Student: Which surface of the target, ornithine carbamoyltransferase from Enterobacteriaceae, does this nanobody cover?

Target: MEIQIMDLYTLIMKAMSTTYSLGSNDCNIMALQVIDLRAGTGWEQVAKYKTIKQGIKQLKELGYISTGDIVREYSDEVTHPIDGDIWIDSENPLIMGVVFSNRLVGVNTEHNEFKLIAIPLDGKFYRVRKYNG

Starting binder: QLQLQESGPGLVKPSETLSLTCTVSGGSVSRGAVIWGWIRQPPGKGLEWIGHILYLRPPYYNPSLENRVTISVDTSKNQFSLKLSSVTAADTAVYYCARLNFVSDDGLSVDYRGQGTLVTVSS

The predicted pose of the binder on its target:
């Protein structure tokens, strides 16, 4: 089966129109999908969890502490975000979002729905490096 | 099409090191987010996970074997390898290299694997 390459717009619109769900359509999965789009990786295929505990266990078995570690490994930190950049909260590395249309695609306070919110004043922004052959 | 092929000696003496290599074709050992692993099946028993590695990350090993096992990647030959030291007759098994995936409820599943190679530990 050939994996289709989706552009950022298609990726974001699909995430926002689909039910928020841990392990299939959450903010960490969305960040991994952005990495796959730009770097040509298979992170979405690897991430198979239904609970936060399962997700953390899978990360540990791959040598990571958080999804933020994966983001940083594939990215350069940037100060002026553009569409497709990944924001990570300064205190909780499980809280992240994707910059889109001068806003942030992030999660609501109940952690059950994607929302477009203001780009935060805190945290850090990461730009996934494109695959270089 | 991804293909995996094990190679190495089929007979190893007790106390020596079992050394196997997996040659990957139709894919790259250095591609991000791909889990390369070794599994084995002793005669008359089920499959046992030995360990796995994600390129550029530390390997993760079965705790019962971790003191004796080394898994490594050779990107120049598009291979990954297994070394199991201090072998005994209990290490006699069919050894498979594999591409693995997590399952949401239980550990790991085999996505692709080689044909397997029998390694006999015999004096």
């Amino acid at each position: 089966m050939e994996i289709q390459i989706m552009d950022l717009y298609t990726l974001i619109m699909k995430a926002m129109s689909t039910t928020y769900s841990l392990g299939s359509n959450d903010c960490n999965i969305m960040a991994l999908q952005v990495i796959d789009l730009r770097a040509g990786t298979g992170w979405e295929q690897v991430a198979k969890y239904k609970t936060i505990k399962q997700g953390i266990k899978q990360l540990k078995e791959l040598g990571y502490i958080s999804t933020g570690d994966i983001v940083r490994e594939y990215s350069d930190e940037v100060t002026h975000p553009i569409d497709g950049d990944i924001w990570i909260d300064s205190e909780n590395p499980l809280i992240m979002g994707v910059v889109f249309s001068n806003r942030l695609v992030g999660v609501n306070t109940e952690h059950n729905e994607f929302k477009l919110i203001a780009i935060p004043l805190d945290g850090k922004f990461y730009r996934v490096r494109k695959y270089n052959g | 099409q991804l293909q995996l092929q094990e190679s190495g000696p089929g007979l190893v003496k007790p106390s020596e090191t079992l050394s196997l290599t997996c040659t990957v074709s139709g894919g790259s050992v250095s591609r991000g987010a791909v889990i390369w692993g070794w599994i084995r099946q002793p005669p008359g028993k089920g499959l046992e996970w030995i360990g796995h590695i994600l390129y550029l990350r530390p390997p993760y090993y079965n705790p019962s074997l971790e003191n004796r096992v080394t898994i490594s990647v050779d990107t120049s030959k598009n291979q990954f390898s297994l070394k199991l030291s201090s072998v005994t007759a209990a290490d006699t098994a069919v050894y498979y290299c594999a591409r693995l995936n997590f399952v949401s409820d239980d550990g790991l599943s085999v996505d692709y694997r080689g044909q397997g190679t029998l390694v006999t530990v015999s004096s």

Tutor: It covers a patch of helices and loops where the target's hydrophobic W43, V46, L62 and Y64 lie among charged K48, K50, E61 and E73. Numbering is sequential along each chain and follows no antibody scheme. All structures and binding effects here come from computation rather than measurement.

Student: The first trial is R57N, in the binder's CDR2. Does it outperform the starting design, our incumbent?

Tutor: No, it is predicted to underperform. R57 forms a salt bridge with the target's E73, hydrogen-bonds to the G63 backbone and rests against Y64. Asparagine is neutral and probably too short to do the same, though the variant has no reliable pose.

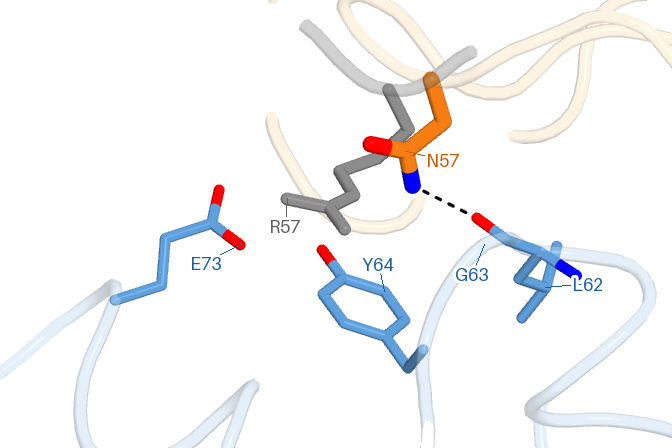
R57N near target L62, G63, Y64 and E73, with the old side chain gray, the new one orange and target residues blue. Dashes in these pictures mark polar contacts in a single prediction; some don't hold up in repeat predictions, and the text doesn't count them.

Student: Compared with the incumbent, does R57Y improve binding?

Tutor: No, predicted binding declines. Tyrosine's placement is uncertain. It reaches farther than asparagine, but likewise has no positive charge to offer the target's E73.

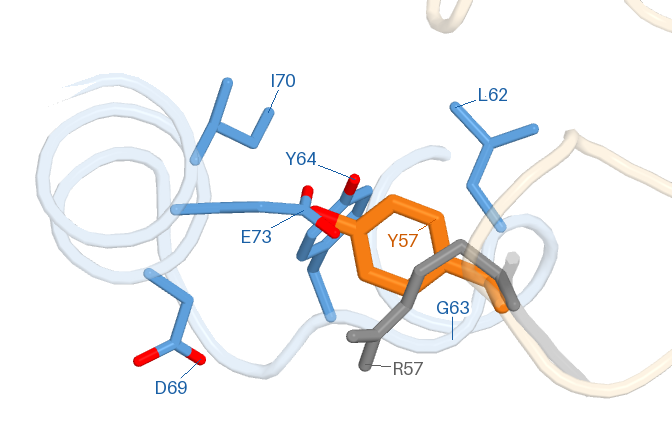
R57Y laid onto the earlier design's pose, near target L62, G63, Y64, D69, I70 and E73.

Student: Suppose I claim that Y60R, also in CDR2, makes a better binder. Do you agree?

Tutor: I disagree; it is predicted to be about equal. Tyrosine lies against the target's E61, whereas arginine hydrogen-bonds to the backbone of target K60. One contact seems to compensate for the other, and the incumbent stays.

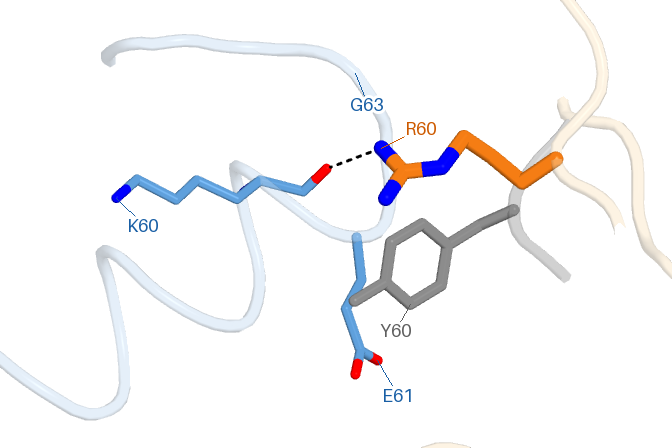
Y60R beside target K60, E61 and G63.

Student: Does F102W, in CDR3, reduce affinity?

Tutor: Yes, computed affinity decreases. F102 nestles among the target's V46, K48, Q58, E61 and L62. The larger indole may not fit that space, although there is no dependable pose to confirm it.

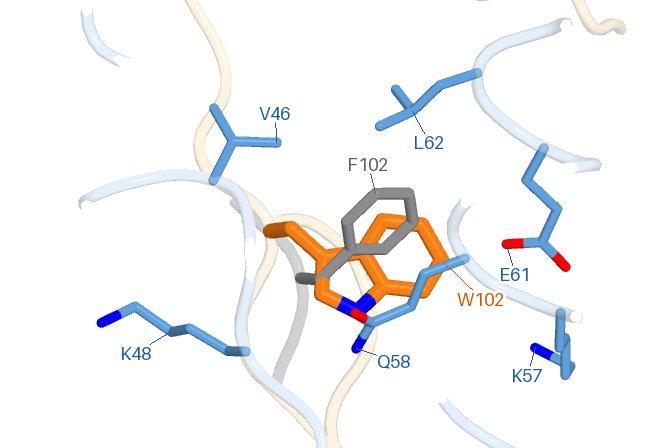
F102W among target V46, K48, K57, Q58, E61 and L62.

Student: Does Y60W outperform the incumbent?

Tutor: No, it underperforms in the prediction. Tryptophan may be too bulky to copy tyrosine's contact with target E61, but its position is unresolved, so that is only an inference.

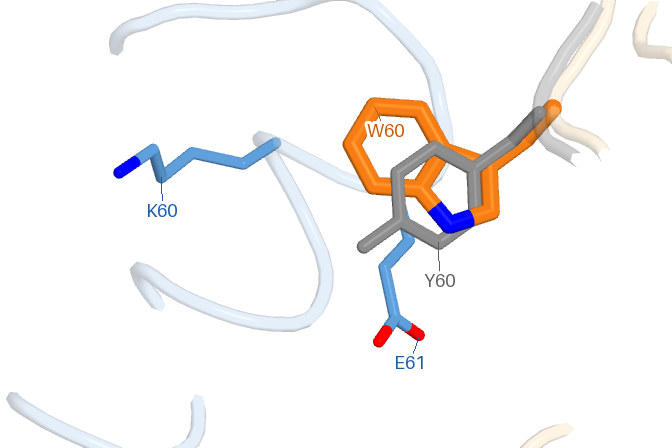
Y60W beside target K60 and E61.

Student: Is binding improved with S104F, in CDR3?

Tutor: Yes, predicted binding improves greatly, and this variant becomes the incumbent. Serine touches the target's K50 and makes a backbone hydrogen bond to Q54. Phenylalanine gives up that bond but spreads across K48, Y49 and K50. Lysines have long hydrocarbon stems, which, with the neighboring tyrosine, plausibly make a good bed for a ring. Elsewhere, binder R31 gains a hydrogen bond to target Y131, and binder L54 loses contact with target L62.

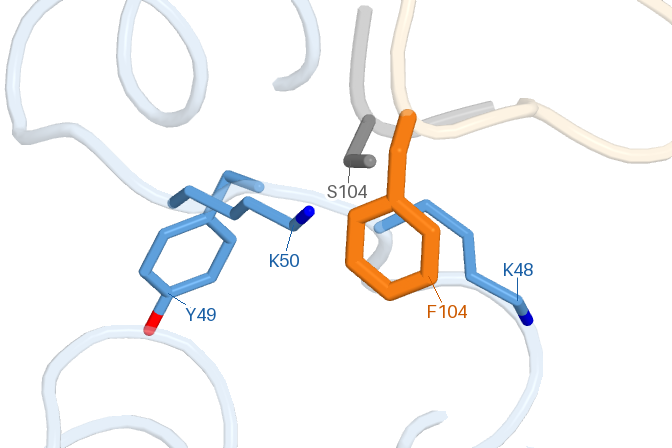
S104F beside target K48, Y49 and K50.

Student: My next claim is that F102W makes a better binder with F104 in place. Agree or disagree?

Tutor: Disagree; it is predicted to bind far worse. F102 still occupies its site between the target's V46 and L62, while tryptophan cannot be placed reliably. Losing on both backgrounds suggests that the site itself limits ring size or shape.

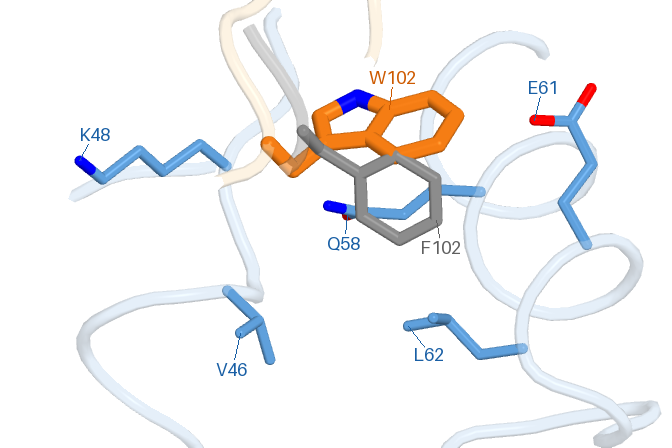
F102W among target V46, K48, Q58, E61 and L62.

Student: Does F104E lower affinity for the target?

Tutor: Yes, modelled affinity falls sharply. Glutamate keeps touching target K50, forms a salt bridge with it and restores the backbone bond to Q54, but loses K48 and Y49. Binder R31 trades target Y131 for the T41 backbone, binder G32 bonds to target G42, and binder L54 regains target L62. Apparently these gains cannot replace the ring's packing, perhaps because an exposed salt bridge competes with water.

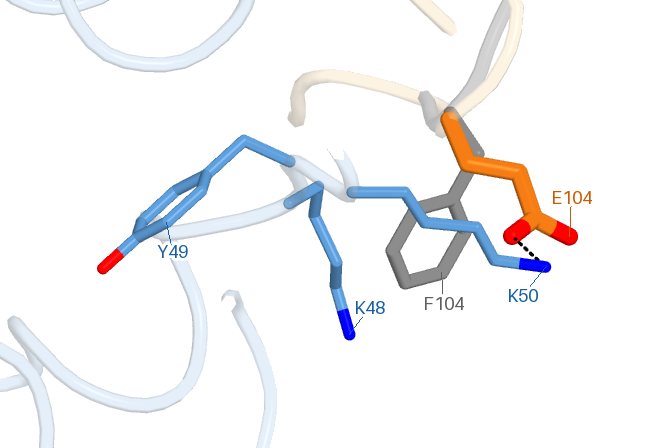
F104E beside target K48, Y49 and K50.

Student: Does V103A, next door in CDR3, outperform the incumbent?

Tutor: No, they are predicted to perform alike, so valine stays. It only grazes the target's K48 and Q58, and alanine just brushes those and Q54, so there seems little packing to lose. Binder N101 and D106 gain hydrogen bonds to the target's Q45 backbone and Q54 respectively, and binder L54 regains L62, while binder R31 loses Y131.

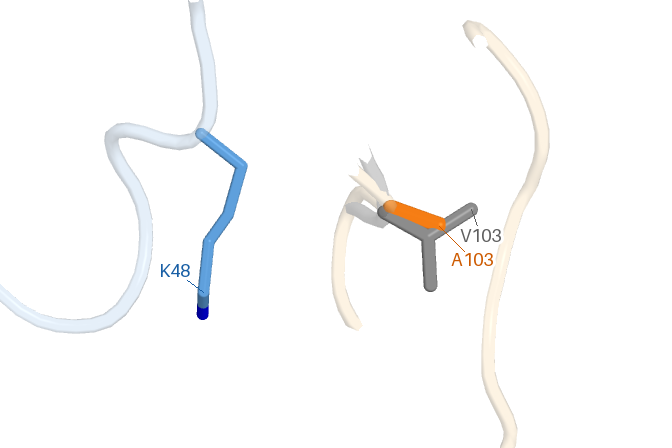
V103A near target K48.

Student: And does V103T improve binding?

Tutor: Yes, computed binding improves, and V103T joins S104F in the incumbent. Threonine only skims the target's K48, Q54 and Q58, but binder D106 now both hydrogen-bonds to Q54 and presses against it, while binder R31 loses its bond to Y131. A polar side chain with valine's branched shape may settle the loop. Alanine also allows the D106 hydrogen bond, so that bond alone does not explain the gain.

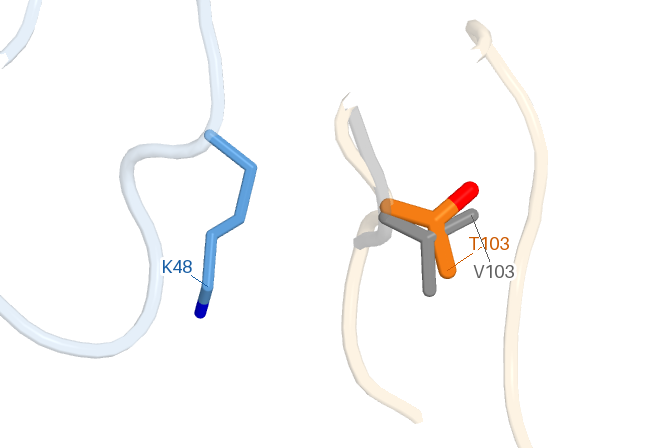
V103T near target K48.

Student: Would you agree that A33P+Y60K, in CDR1 and CDR2, makes a better binder?

Tutor: I disagree; it is expected to bind far worse. In the incumbent, A33 sits against the target's G42 and W43, and Y60 against E61. Neither replacement has a trustworthy pose, and this trial cannot separate their effects.

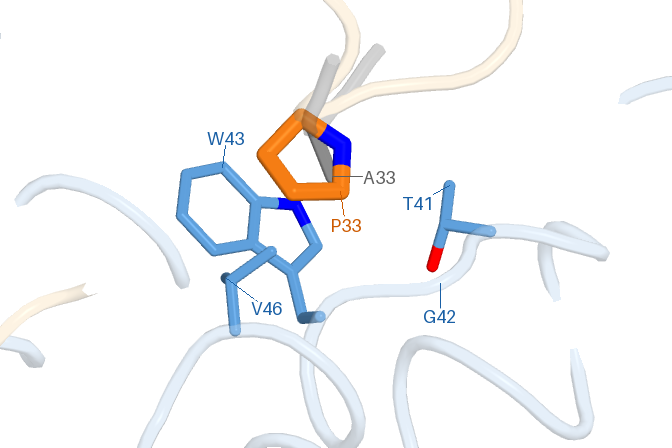
A33P near target T41, G42, W43 and V46.

Student: Does A33P alone reduce affinity?

Tutor: Yes, predicted affinity drops steeply. Proline keeps the target's G42 and W43 and adds V46, but the binder shifts. Its F102 loses target K48 and E61, and its F104 leaves K48 for target L32 and V46, with a backbone bond to the latter. On this background, a local gain seems to cost CDR3 its seating.

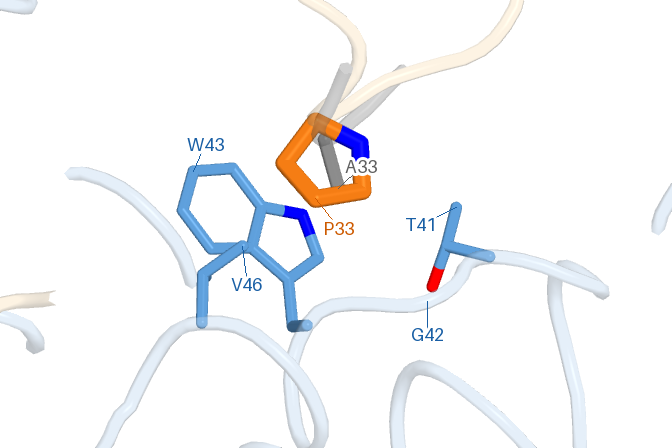
A33P beside target T41, G42, W43 and V46.

Student: Does R57M+F102I outperform the incumbent?

Tutor: No, it is predicted to underperform badly, and its pose is uncertain. Methionine lacks the charge that pairs with target E73, and isoleucine lacks the flat ring that fits beside target V46 and L62. Either loss, or both, could be responsible.

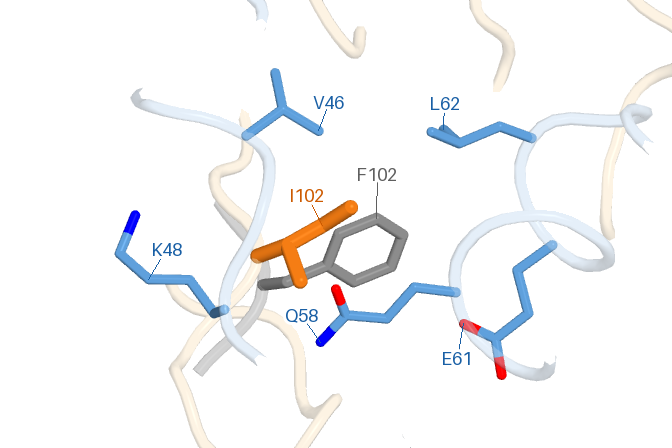
F102I laid onto the earlier design's pose, among target V46, K48, Q58, E61 and L62.

Student: Against the incumbent, is binding any better with R57W?

Tutor: No, modelled binding declines greatly. No reliable pose emerges, but a bulky neutral ring cannot reproduce arginine's salt bridge to target E73, whatever packing it might offer Y64.

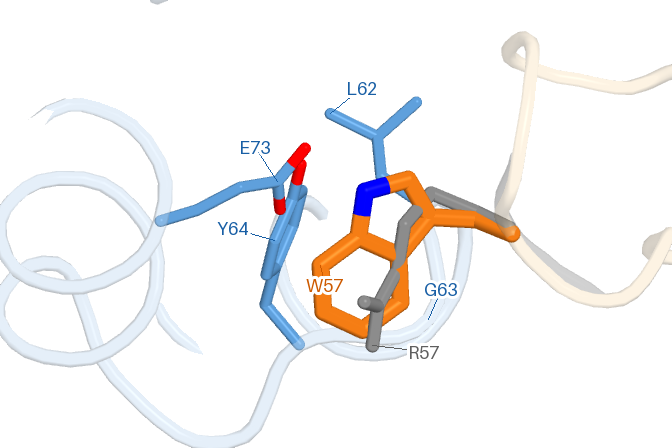
R57W laid onto the earlier design's pose, near target L62, G63, Y64 and E73.

Student: Take the claim that R57K is a better binder. Agree or disagree?

Tutor: Disagree; it binds worse in the prediction. Lysine keeps the salt bridge to the target's E73 and touches G63 and Y64, but the hydrogen bond to the G63 backbone disappears. Charge alone seems insufficient: arginine's broad guanidinium group can serve both partners at once.

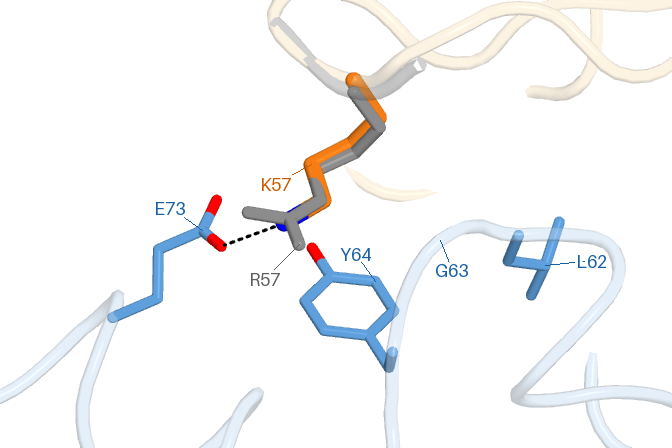
R57K near target L62, G63, Y64 and E73.

Student: Does A33P+F104Y reduce affinity?

Tutor: No, predicted affinity increases, and both edits enter the incumbent. Proline again adds target V46 to G42 and W43, this time without displacing CDR3. Y104 lies across the target's K48, Y49 and K50 with a backbone bond to Q54, just as F104 does in the V103T design. Since A33P alone does so poorly, tyrosine appears to change how proline is accommodated, though the contacts do not show how. F104Y is not tried alone, so proline's share of the gain is unknown.

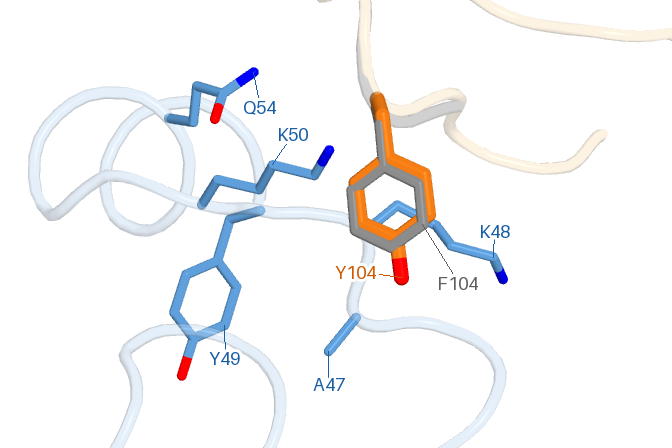
F104Y beside target A47, K48, Y49, K50 and Q54.

Student: Does F102E outperform this incumbent?

Tutor: No, it is computed to underperform by a wide margin. Its placement is unclear, but glutamate would swap a ring for a negative charge beside the target's hydrophobic V46 and L62 and acidic E61, probably a costly exchange.

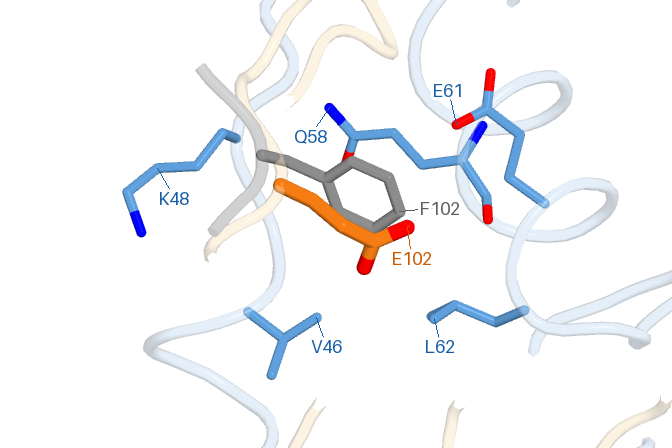
F102E laid onto the earlier design's pose, among target V46, K48, Q58, E61 and L62.

Student: Which design is best overall?

Tutor: The one carrying A33P+V103T+S104Y relative to the start. It is predicted to bind far better than the starting design, and its interface is modelled with confidence.

Final binder: QLQLQESGPGLVKPSETLSLTCTVSGGSVSRGPVIWGWIRQPPGKGLEWIGHILYLRPPYYNPSLENRVTISVDTSKNQFSLKLSSVTAADTAVYYCARLNFTYDDGLSVDYRGQGTLVTVSS

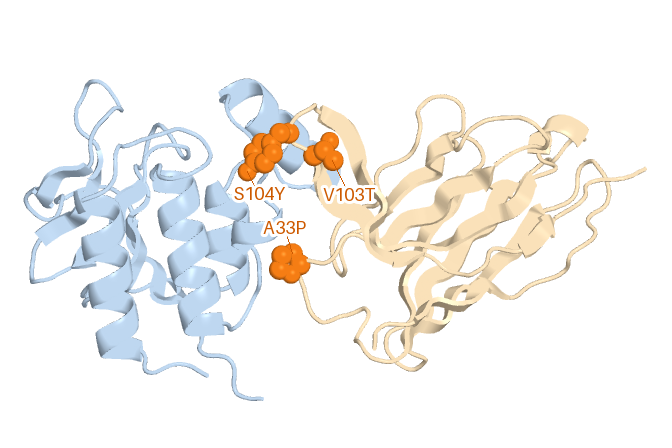
The whole final complex, with the target pale blue, the binder pale orange and side chains that differ from the start as orange spheres.

Student: So what does this target want from a binder?

Tutor: The predictions favor two aromatic side chains in CDR3: phenylalanine at 102, in the site lined by target V46 and L62, and phenylalanine or tyrosine at 104, across target K48, Y49 and K50. Between them they favor threonine at 103, with binder D106 engaging target Q54. In CDR2 they favor arginine at 57, which reaches both the target's E73 and its G63 backbone. Binder position 60 accepts tyrosine or arginine, and proline at 33, against target W43 and V46, is favored only alongside Y104.

They disfavor tryptophan at binder positions 57, 60 and 102, glutamate in place of either CDR3 ring despite the nearby target lysines, and every replacement tried for R57, even lysine.